# Nanobody substitutions against a Mammaliicoccus glyoxalase

The target is a glyoxalase from Mammaliicoccus, possibly a single domain of it: MYQLKNWDHVQLSAPKGSEDKARYFYCNQLGFKEVEKPESLRGNGGVWFNINQIDLHIGIEEEFEPLKKAHPAINVENLDDLKEHLTNEKIEFKADNRFPDANRIHLLDPFGNRLEFIEKQ

The starting nanobody, numbered sequentially like the target: EVQLVESGGGLVQPGGSLRLSCAASGGFFSIPRLGWFRQAPGKEREFVAAIYIAGGKAAYADSVKGRFTISADNSKNTAYLQMNSLKPEDTAVYYCAKEFLDDWTDWGQGTLVTVSS

In silico complex, binder last:
């Protein structure tokens, strides 16, 4: 009998040569930490990040085009503080309060990947 | 707020060429995608071309494929539209905009392109 447990990671894609842009956005601006890739995978490009229990991989994809609807959503505590931080970092976002028990925002990473941050009430 | 400024419009004969520029400035960290639209007199604004700045992936309206080429200079936050083999039907005001979460926003003021004999 198998058991599904929890997400191990989420992978998003970026064009070739995007590793430093990804580091700036996810580490410097959002506070992720870069984690070392296994040596067997270092030749494939890309960069891996972690914050708390969130593992995010940015993989290099030839002919990359971001998807418009598909996206990860991250639970956040103190969403208003995140909004202020994003404003200070000059990162555009769009708020959506249509959920009765949650507030959320959407934004794009530098490659056009949609990200959602949600605070449940 | 991003400010987008178009330039390069003018009068040209059929079969001629023009190169439009869309320069972005303002407070946002990055602009993933820029696009060109046009509006002819008495018609609705229509999509022309768009490009993902970081990857260079481009999209074109069918009416301009093979004649127009969009490109980008990521270091200058600028998109270019090379328009070749121009036809009278290409006469319009050309607008630049950025795409954010499925919306085209921060429209520029436009640059007039007139193709006539």

All structures and binding effects here are computed rather than measured, so they may be mistaken.

## Tyrosine 52 to leucine, glutamate 99 to aspartate, phenylalanine 100 to tyrosine

In the binder's CDR2, Tyr52 rests on target Glu65 and Pro66. In CDR3, Glu99 forms a salt bridge with target Lys68, while Phe100 lies against target Glu92, Phe93 and Leu108.

Predicted affinity falls sharply, so the starting design remains the current lead. Leu52 keeps only Pro66, and the shorter Asp99 loses the salt bridge. Tyr100 hydrogen-bonds to the target backbone but leaves Phe93. Any of these losses could be responsible.

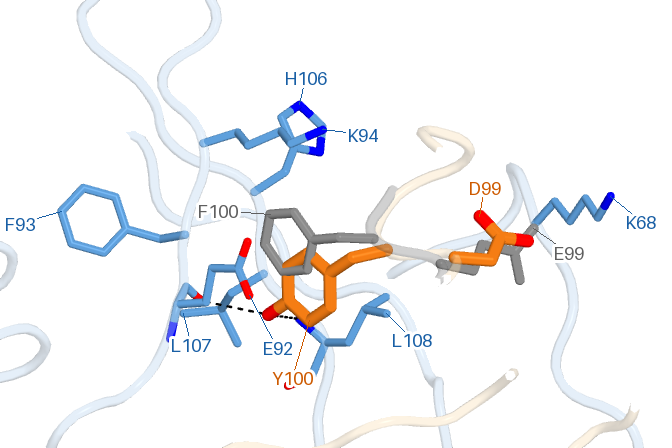
Phenylalanine 100 to tyrosine and glutamate 99 to aspartate, with old side chains gray, new ones orange and target residues, including Lys68, Glu92 and Leu108, blue. Throughout, dashed lines are the polar contacts of just the one model drawn; the text goes by what most predictions agree on, which may be fewer bonds.

## Phenylalanine 100 to leucine

This design changes only the ring lying against target Glu92, Phe93 and Leu108.

Predicted affinity falls, and the substitution is dropped. Leu100 meets target Glu92 and Lys94 but loses Phe93 and Leu108. Leucine is hydrophobic too, but probably lacks the breadth to cover this patch.

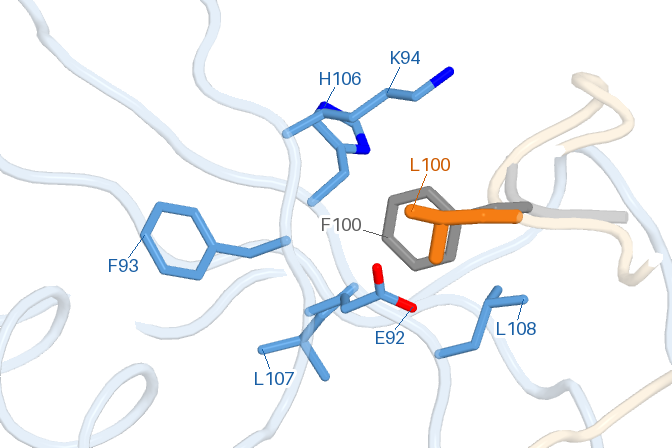
Phenylalanine 100 to leucine, near target Glu92, Phe93, Lys94 and Leu108.

## Glycine 27 to glutamate, phenylalanine 28 to tryptophan, leucine 101 to proline

Binder Gly27 and Phe28, in CDR1, only graze target Lys90. Leu101, in CDR3, sits against the target's strand residues Lys94, His106, Leu108 and Arg114.

The design is set aside because predicted affinity falls. Glu27 and Trp28 find little to hold. Pro101 stays on the strands but loses Arg114, and binder Asp103 loses its salt bridge to target Lys94. Proline may distort CDR3, though its effect is not isolated.

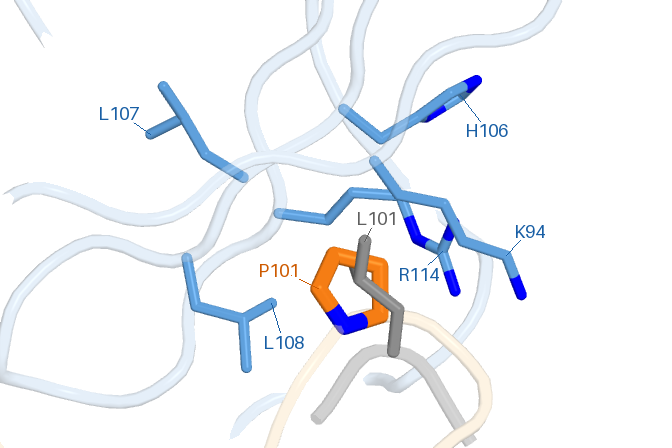
Leucine 101 to proline, beside target Lys94, His106, Leu108 and Arg114.

## Phenylalanine 28 to arginine

Binder Phe28 makes only glancing contact with target Lys90.

Predicted affinity holds about steady, and the current lead is unchanged. Arg28 finds no lasting partner, so this position seems to contribute little in the starting design.

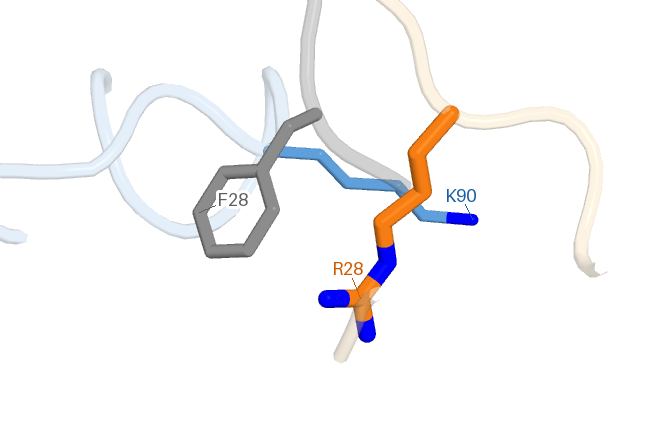
Phenylalanine 28 to arginine near target Lys90, with the old binder overlaid on the new pose.

## Glycine 27 to arginine, lysine 57 to glycine, aspartate 102 to glutamate

Binder Gly27 skims target Lys90. Lys57 in CDR2 forms a salt bridge with target Glu63, and Asp102 in CDR3 forms one with target Arg114.

Predicted affinity rises, and this design becomes the current lead. Arg27 leans on Lys90, while Gly57 trades its salt bridge for a backbone hydrogen bond with target Phe64. Glu102 keeps Arg114, adds a salt bridge to target Lys69 and touches Lys68. A longer acid plausibly suits this basic cluster, but the credit cannot be divided among the substitutions.

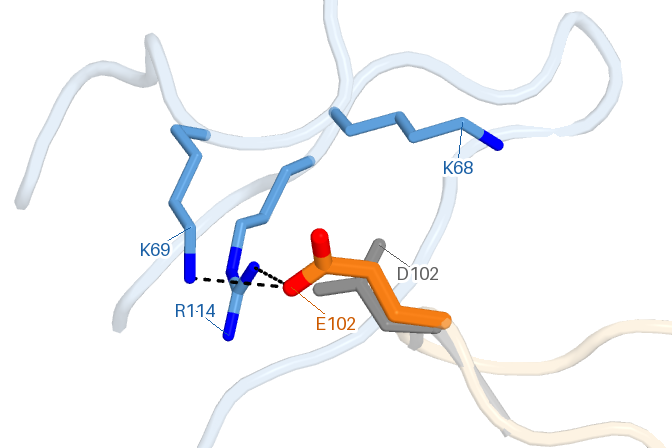
Aspartate 102 to glutamate, among target Lys68, Lys69 and Arg114.

## Serine 30 to tyrosine

Binder Ser30, in CDR1, just brushes target Pro110.

With tyrosine there, predicted affinity rises, making this the current lead. The ring settles against target Phe25, Ile91, Leu108, Asp109 and Pro110, and Tyr30 hydrogen-bonds to the Leu108 backbone. It likely fills a largely hydrophobic site that serine cannot. Its neighbors adjust too: binder Phe29 leaves Phe25 and Ile91, and Phe28 gains target Glu92.

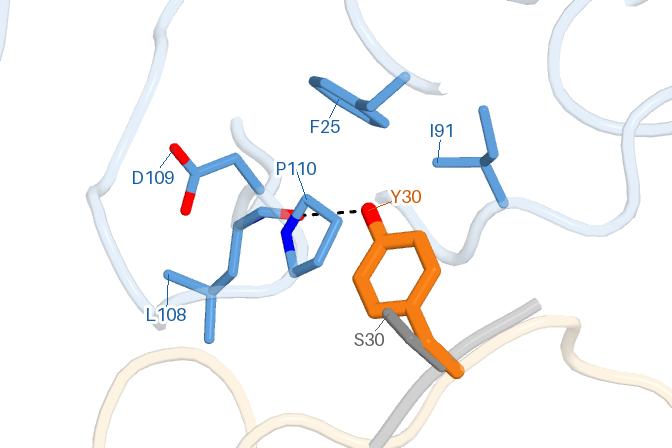
Serine 30 to tyrosine, with target Phe25, Ile91, Leu108, Asp109 and Pro110.

## Arginine 27 to serine

In the current lead, binder Arg27 only lightly touches target Thr87 and Lys90.

Predicted affinity falls, so arginine stays. Ser27 has no steady contact, binder Phe28 loses target Glu92, and Phe29 loses its backbone hydrogen bond to Lys90. Arginine's own contacts hardly explain the result; it may help position CDR1.

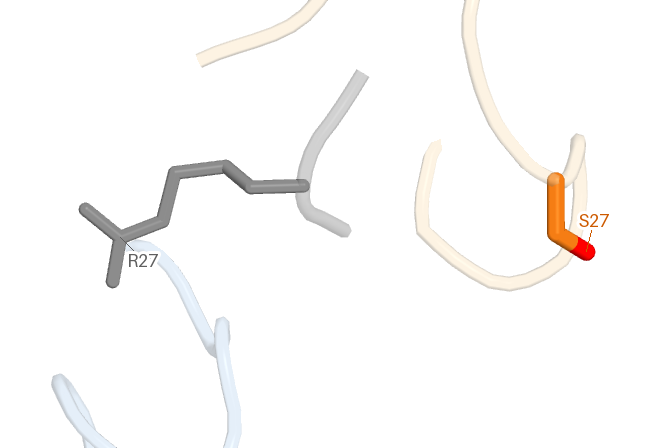
Arginine 27 to serine, with the old binder overlaid on the new pose and no target residue near enough to draw.

## Phenylalanine 100 to valine

Binder Phe100 now spans target Glu92, Phe93, Leu107 and Leu108.

Predicted affinity falls steeply, and the design is discarded. The modelled complex is too uncertain to assign contacts. Valine is smaller still than leucine and probably leaves much of the patch uncovered.

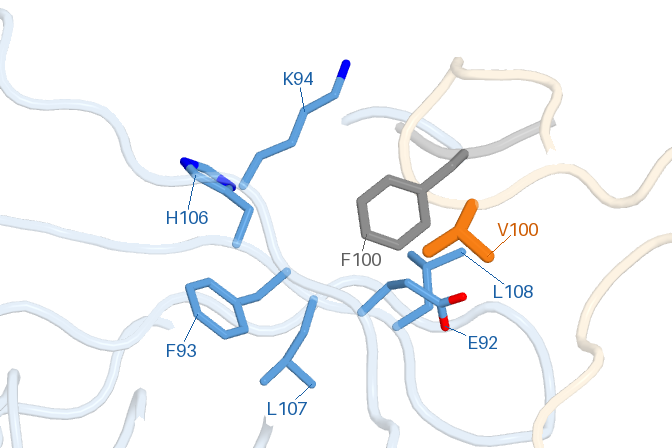
Phenylalanine 100 to valine, near target Glu92, Phe93, Leu107 and Leu108.

## Phenylalanine 29 to serine

Binder Phe29 rests on target Tyr24 and Lys90, and its backbone hydrogen-bonds to that of Lys90.

There is little change in predicted affinity, and the current lead stands. Ser29 keeps the backbone bond and adds hydrogen bonds to target Gln29 and the Glu89 backbone. These polar contacts may make up for the missing ring.

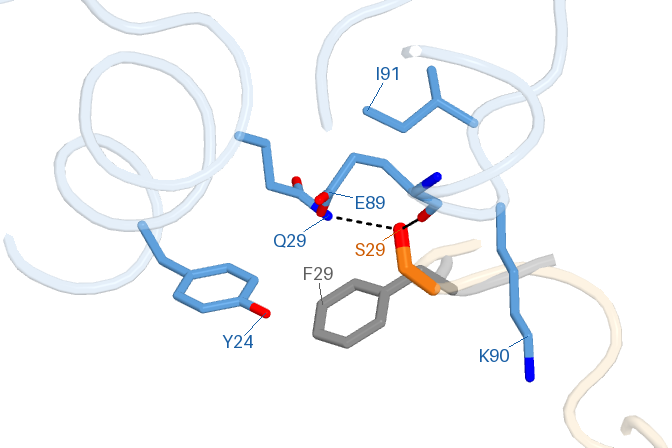
Phenylalanine 29 to serine, beside target Tyr24, Gln29, Glu89 and Lys90.

## Tyrosine 52 to asparagine

Binder Tyr52 lies on target Pro66 and hydrogen-bonds to Lys68.

A large fall in predicted affinity rules this design out. Asn52 makes no stable contact, the nanobody shifts, and CDR1 rearranges its contacts. Tyrosine probably steadies the pose by combining a flat face for proline with a polar tip for lysine.

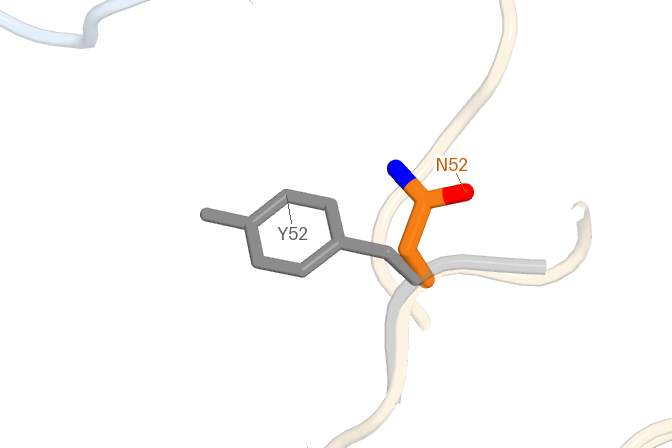
Tyrosine 52 to asparagine, with the old binder overlaid on the new pose and no target residue in drawing range.

## Phenylalanine 28 to tyrosine, arginine 33 to serine, phenylalanine 100 to leucine

Binder Phe28 lies against target Ile91 and Glu92. Arg33, in CDR1, sits near the like-charged target Lys68, and Phe100 covers the Phe93 and Leu108 patch.

Predicted affinity falls heavily, and the current lead stays. No reliable binding geometry emerges. Leu100 was already unfavorable alone, and any benefit from easing the charge repulsion is hidden.

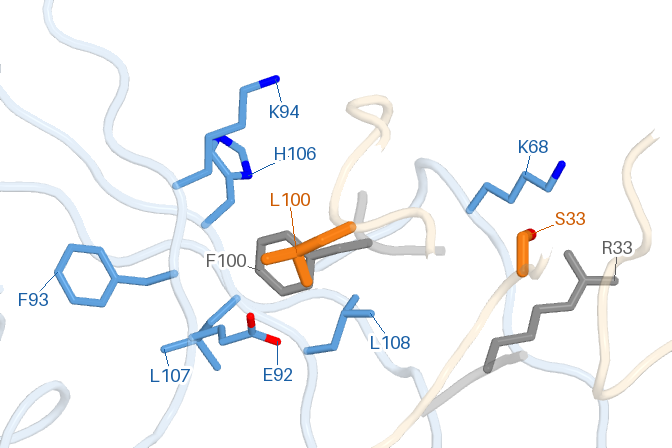
Phenylalanine 100 to leucine and arginine 33 to serine, with target Lys68, Phe93 and Leu108.

## Arginine 27 to glutamine, alanine 54 to leucine, leucine 101 to glutamate

Binder Arg27 grazes target Thr87 and Lys90, and Ala54 in CDR2 skims target Pro15, Lys21, Pro110 and Phe111. Leu101 contacts target Lys94, His106, Leu108 and Arg114.

Predicted affinity falls, and nothing is kept. Gln27 hydrogen-bonds to Lys90, Leu54 nestles against Lys21, Pro110 and Phe111, and Glu101 forms a salt bridge with Arg114. However, position 101 loses Leu108, and binder Phe28 loses target Glu92. Those losses, or the cost of stripping water from glutamate, may outweigh the gains.

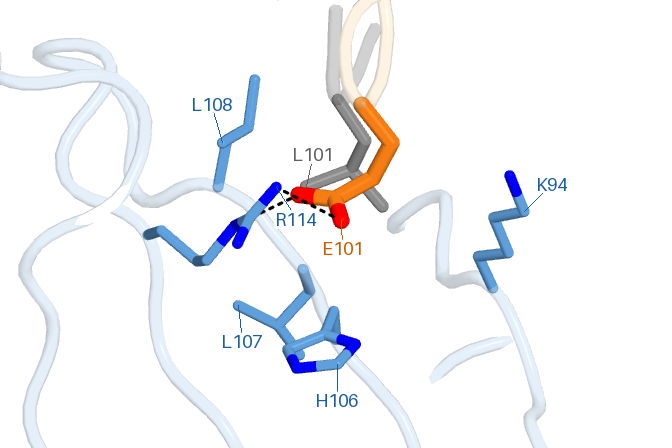
Leucine 101 to glutamate, beside target Lys94, His106, Leu108 and Arg114.

## Phenylalanine 28 to asparagine, arginine 33 to asparagine, leucine 101 to isoleucine

Binder Phe28 touches target Ile91 and Glu92, Arg33 lies close to target Lys68, and Leu101 sits on the strands around target His106.

Predicted affinity falls a long way, so this design is dropped. Its placement on the target is uncertain, leaving no contacts to show which substitution is responsible.

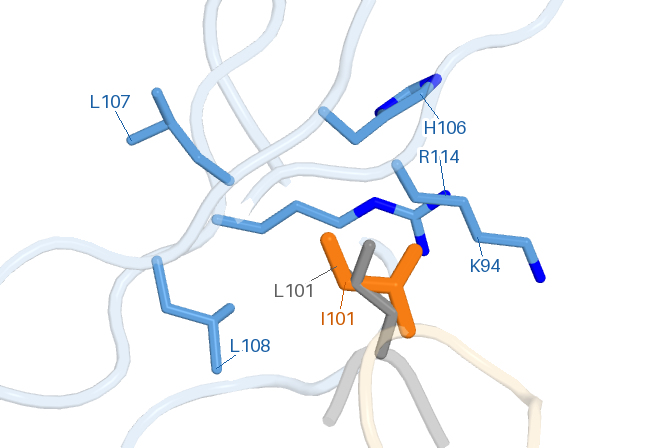
Leucine 101 to isoleucine, near target Lys94, His106, Leu108 and Arg114.

## Phenylalanine 28 to tyrosine

This substitution adds a hydroxyl to the binder ring lying against target Ile91 and Glu92.

Predicted affinity falls sharply, and phenylalanine stays. Tyr28 keeps Glu92 but loses Ile91, while binder Phe29 loses target Tyr24 and Phe100 loses target Leu107. These changes only partly explain so large an effect. Position 28 accepted arginine in the starting design, so it may have become sensitive once CDR1 settled into its present arrangement.

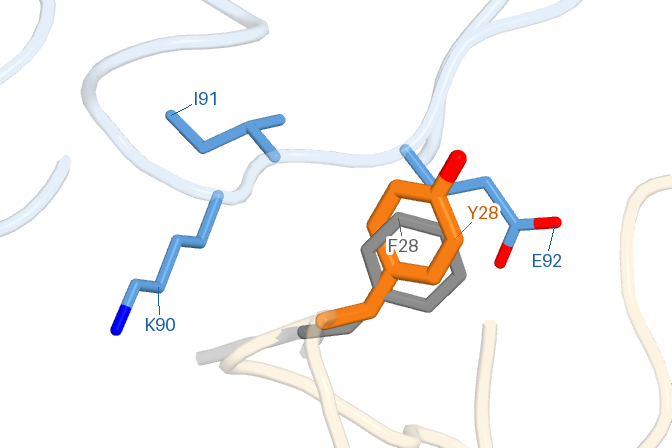
Phenylalanine 28 to tyrosine, with target Lys90, Ile91 and Glu92.

## Phenylalanine 29 to lysine, tyrosine 52 to glycine, lysine 98 to serine

Binder Phe29 contacts target Tyr24 and Lys90, and Tyr52 holds target Pro66 and Lys68. Lys98, in CDR3, forms a salt bridge with target Glu92.

The current lead stays, as predicted affinity falls steeply. The model gives no dependable pose. Losing Tyr52 could be enough, judging by the asparagine design, although Ser98 also cannot form the salt bridge.

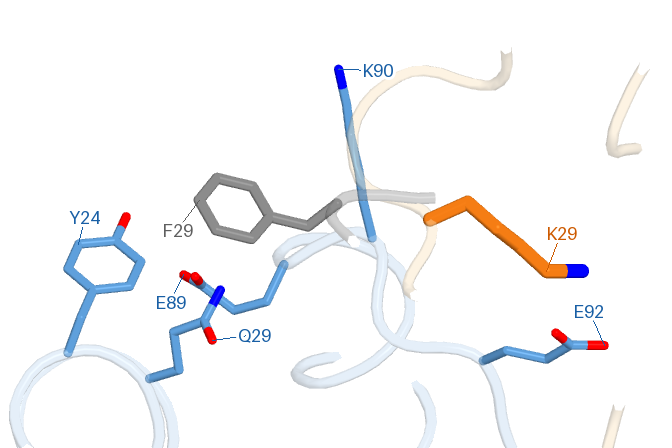
Phenylalanine 29 to lysine near target Tyr24, Gln29 and Lys90, with the variant overlaid on the earlier design's pose.

## Tyrosine 52 to aspartate, lysine 98 to leucine, phenylalanine 100 to isoleucine

Binder Tyr52 engages target Pro66 and Lys68, Lys98 pairs with target Glu92, and Phe100 covers the neighboring hydrophobic patch.

Again predicted affinity falls far, and the design is not kept. Its binding mode is unresolved. Removing the rings at 52 and 100 probably contributes, since smaller residues fared poorly at each position alone.

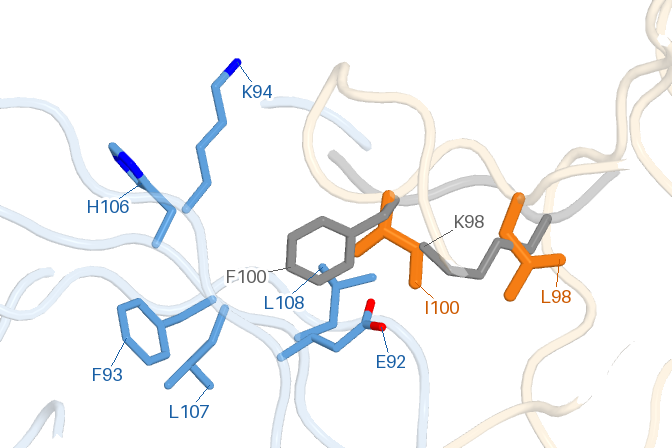
Phenylalanine 100 to isoleucine and lysine 98 to leucine, near target Glu92, Phe93 and Leu108.

## Tyrosine 30 to isoleucine, tyrosine 52 to phenylalanine, phenylalanine 100 to tyrosine

Binder Tyr30 fills the site between target Phe25, Ile91 and Pro110 and bonds to the Leu108 backbone. Tyr52 bonds to target Lys68, and Phe100 reaches target Phe93 and Leu107.

Predicted affinity falls markedly, leaving the current lead in place. Ile30 retains only Phe25 and Pro110, and Phe52 keeps target Pro66 but lacks the hydroxyl for Lys68. Tyr100 again gains backbone hydrogen bonds while losing Phe93. Similar side chains seem not to be interchangeable here, though their separate costs are unknown.

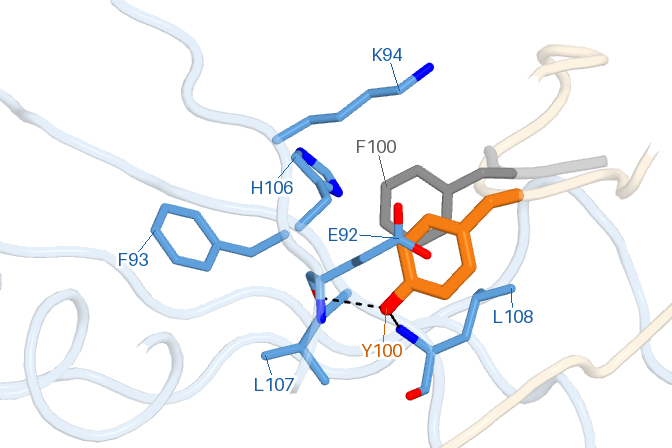
Phenylalanine 100 to tyrosine, beside target Glu92, Phe93, Leu107 and Leu108.

## Phenylalanine 28 to leucine, phenylalanine 29 to valine, phenylalanine 100 to leucine

Binder Phe28 and Phe29 lie along target Tyr24 and the Lys90 to Glu92 loop, while Phe100 covers target Phe93, Leu107 and Leu108.

The design is dropped after a large fall in predicted affinity. Leu28 and Val29 make no lasting contacts, Leu100 touches only target Glu92 and Lys94, and binder Tyr30 loses target Ile91. The smaller side chains probably loosen CDR1 and CDR3 together.

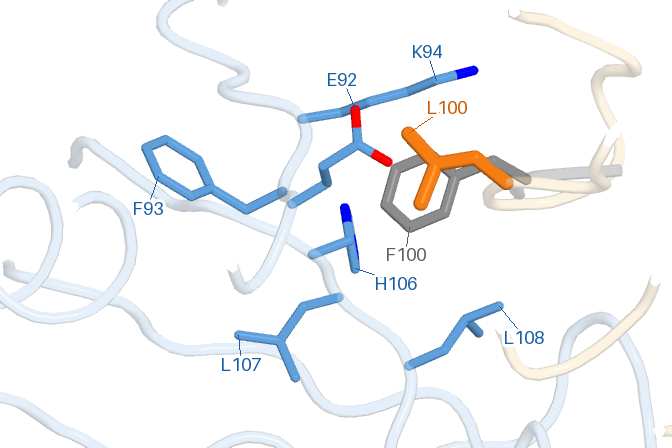
Phenylalanine 100 to leucine, with target Glu92, Phe93, Lys94 and Leu108.

## The resulting design and what the target wants

The best design carries glycine 27 to arginine, serine 30 to tyrosine, lysine 57 to glycine and aspartate 102 to glutamate. Its predicted affinity is far above the starting design's, and its interface is modelled with confidence.

Its sequence: EVQLVESGGGLVQPGGSLRLSCAASGRFFYIPRLGWFRQAPGKEREFVAAIYIAGGGAAYADSVKGRFTISADNSKNTAYLQMNSLKPEDTAVYYCAKEFLEDWTDWGQGTLVTVSS

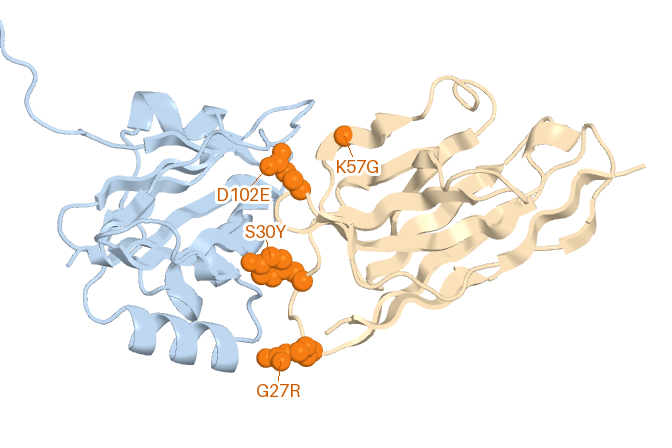
The whole final complex, with the target pale blue, the binder pale orange and side chains that differ from the start as orange spheres.

The predictions favor well-fitted aromatic side chains on the binder. Tyr30 fills the site around target Phe25, Ile91 and Pro110, Phe100 covers target Phe93, Leu107 and Leu108, and Tyr52 spans target Pro66 and Lys68. Phe28 belongs against target Ile91 and Glu92 once CDR1 has settled, supported perhaps by Arg27. Position 29 is more forgiving, accepting serine with its backbone hydrogen bond intact.

Around these, the favored design has complementary charges. Binder Lys98 pairs with target Glu92, Glu99 with target Lys68, Glu102 with target Lys69 and Arg114, and Asp103 with target Lys94. Binder Leu101 lies on the target's strands, and Gly57 makes a backbone bond to target Phe64. Evidence for these positions is weaker, since none was changed alone.

The predictions argue against shrinking the side chains at binder positions 30, 52 and 100, adding a hydroxyl at 28, or giving up hydrophobic contact with target Phe93 and Leu108 for extra polar bonds.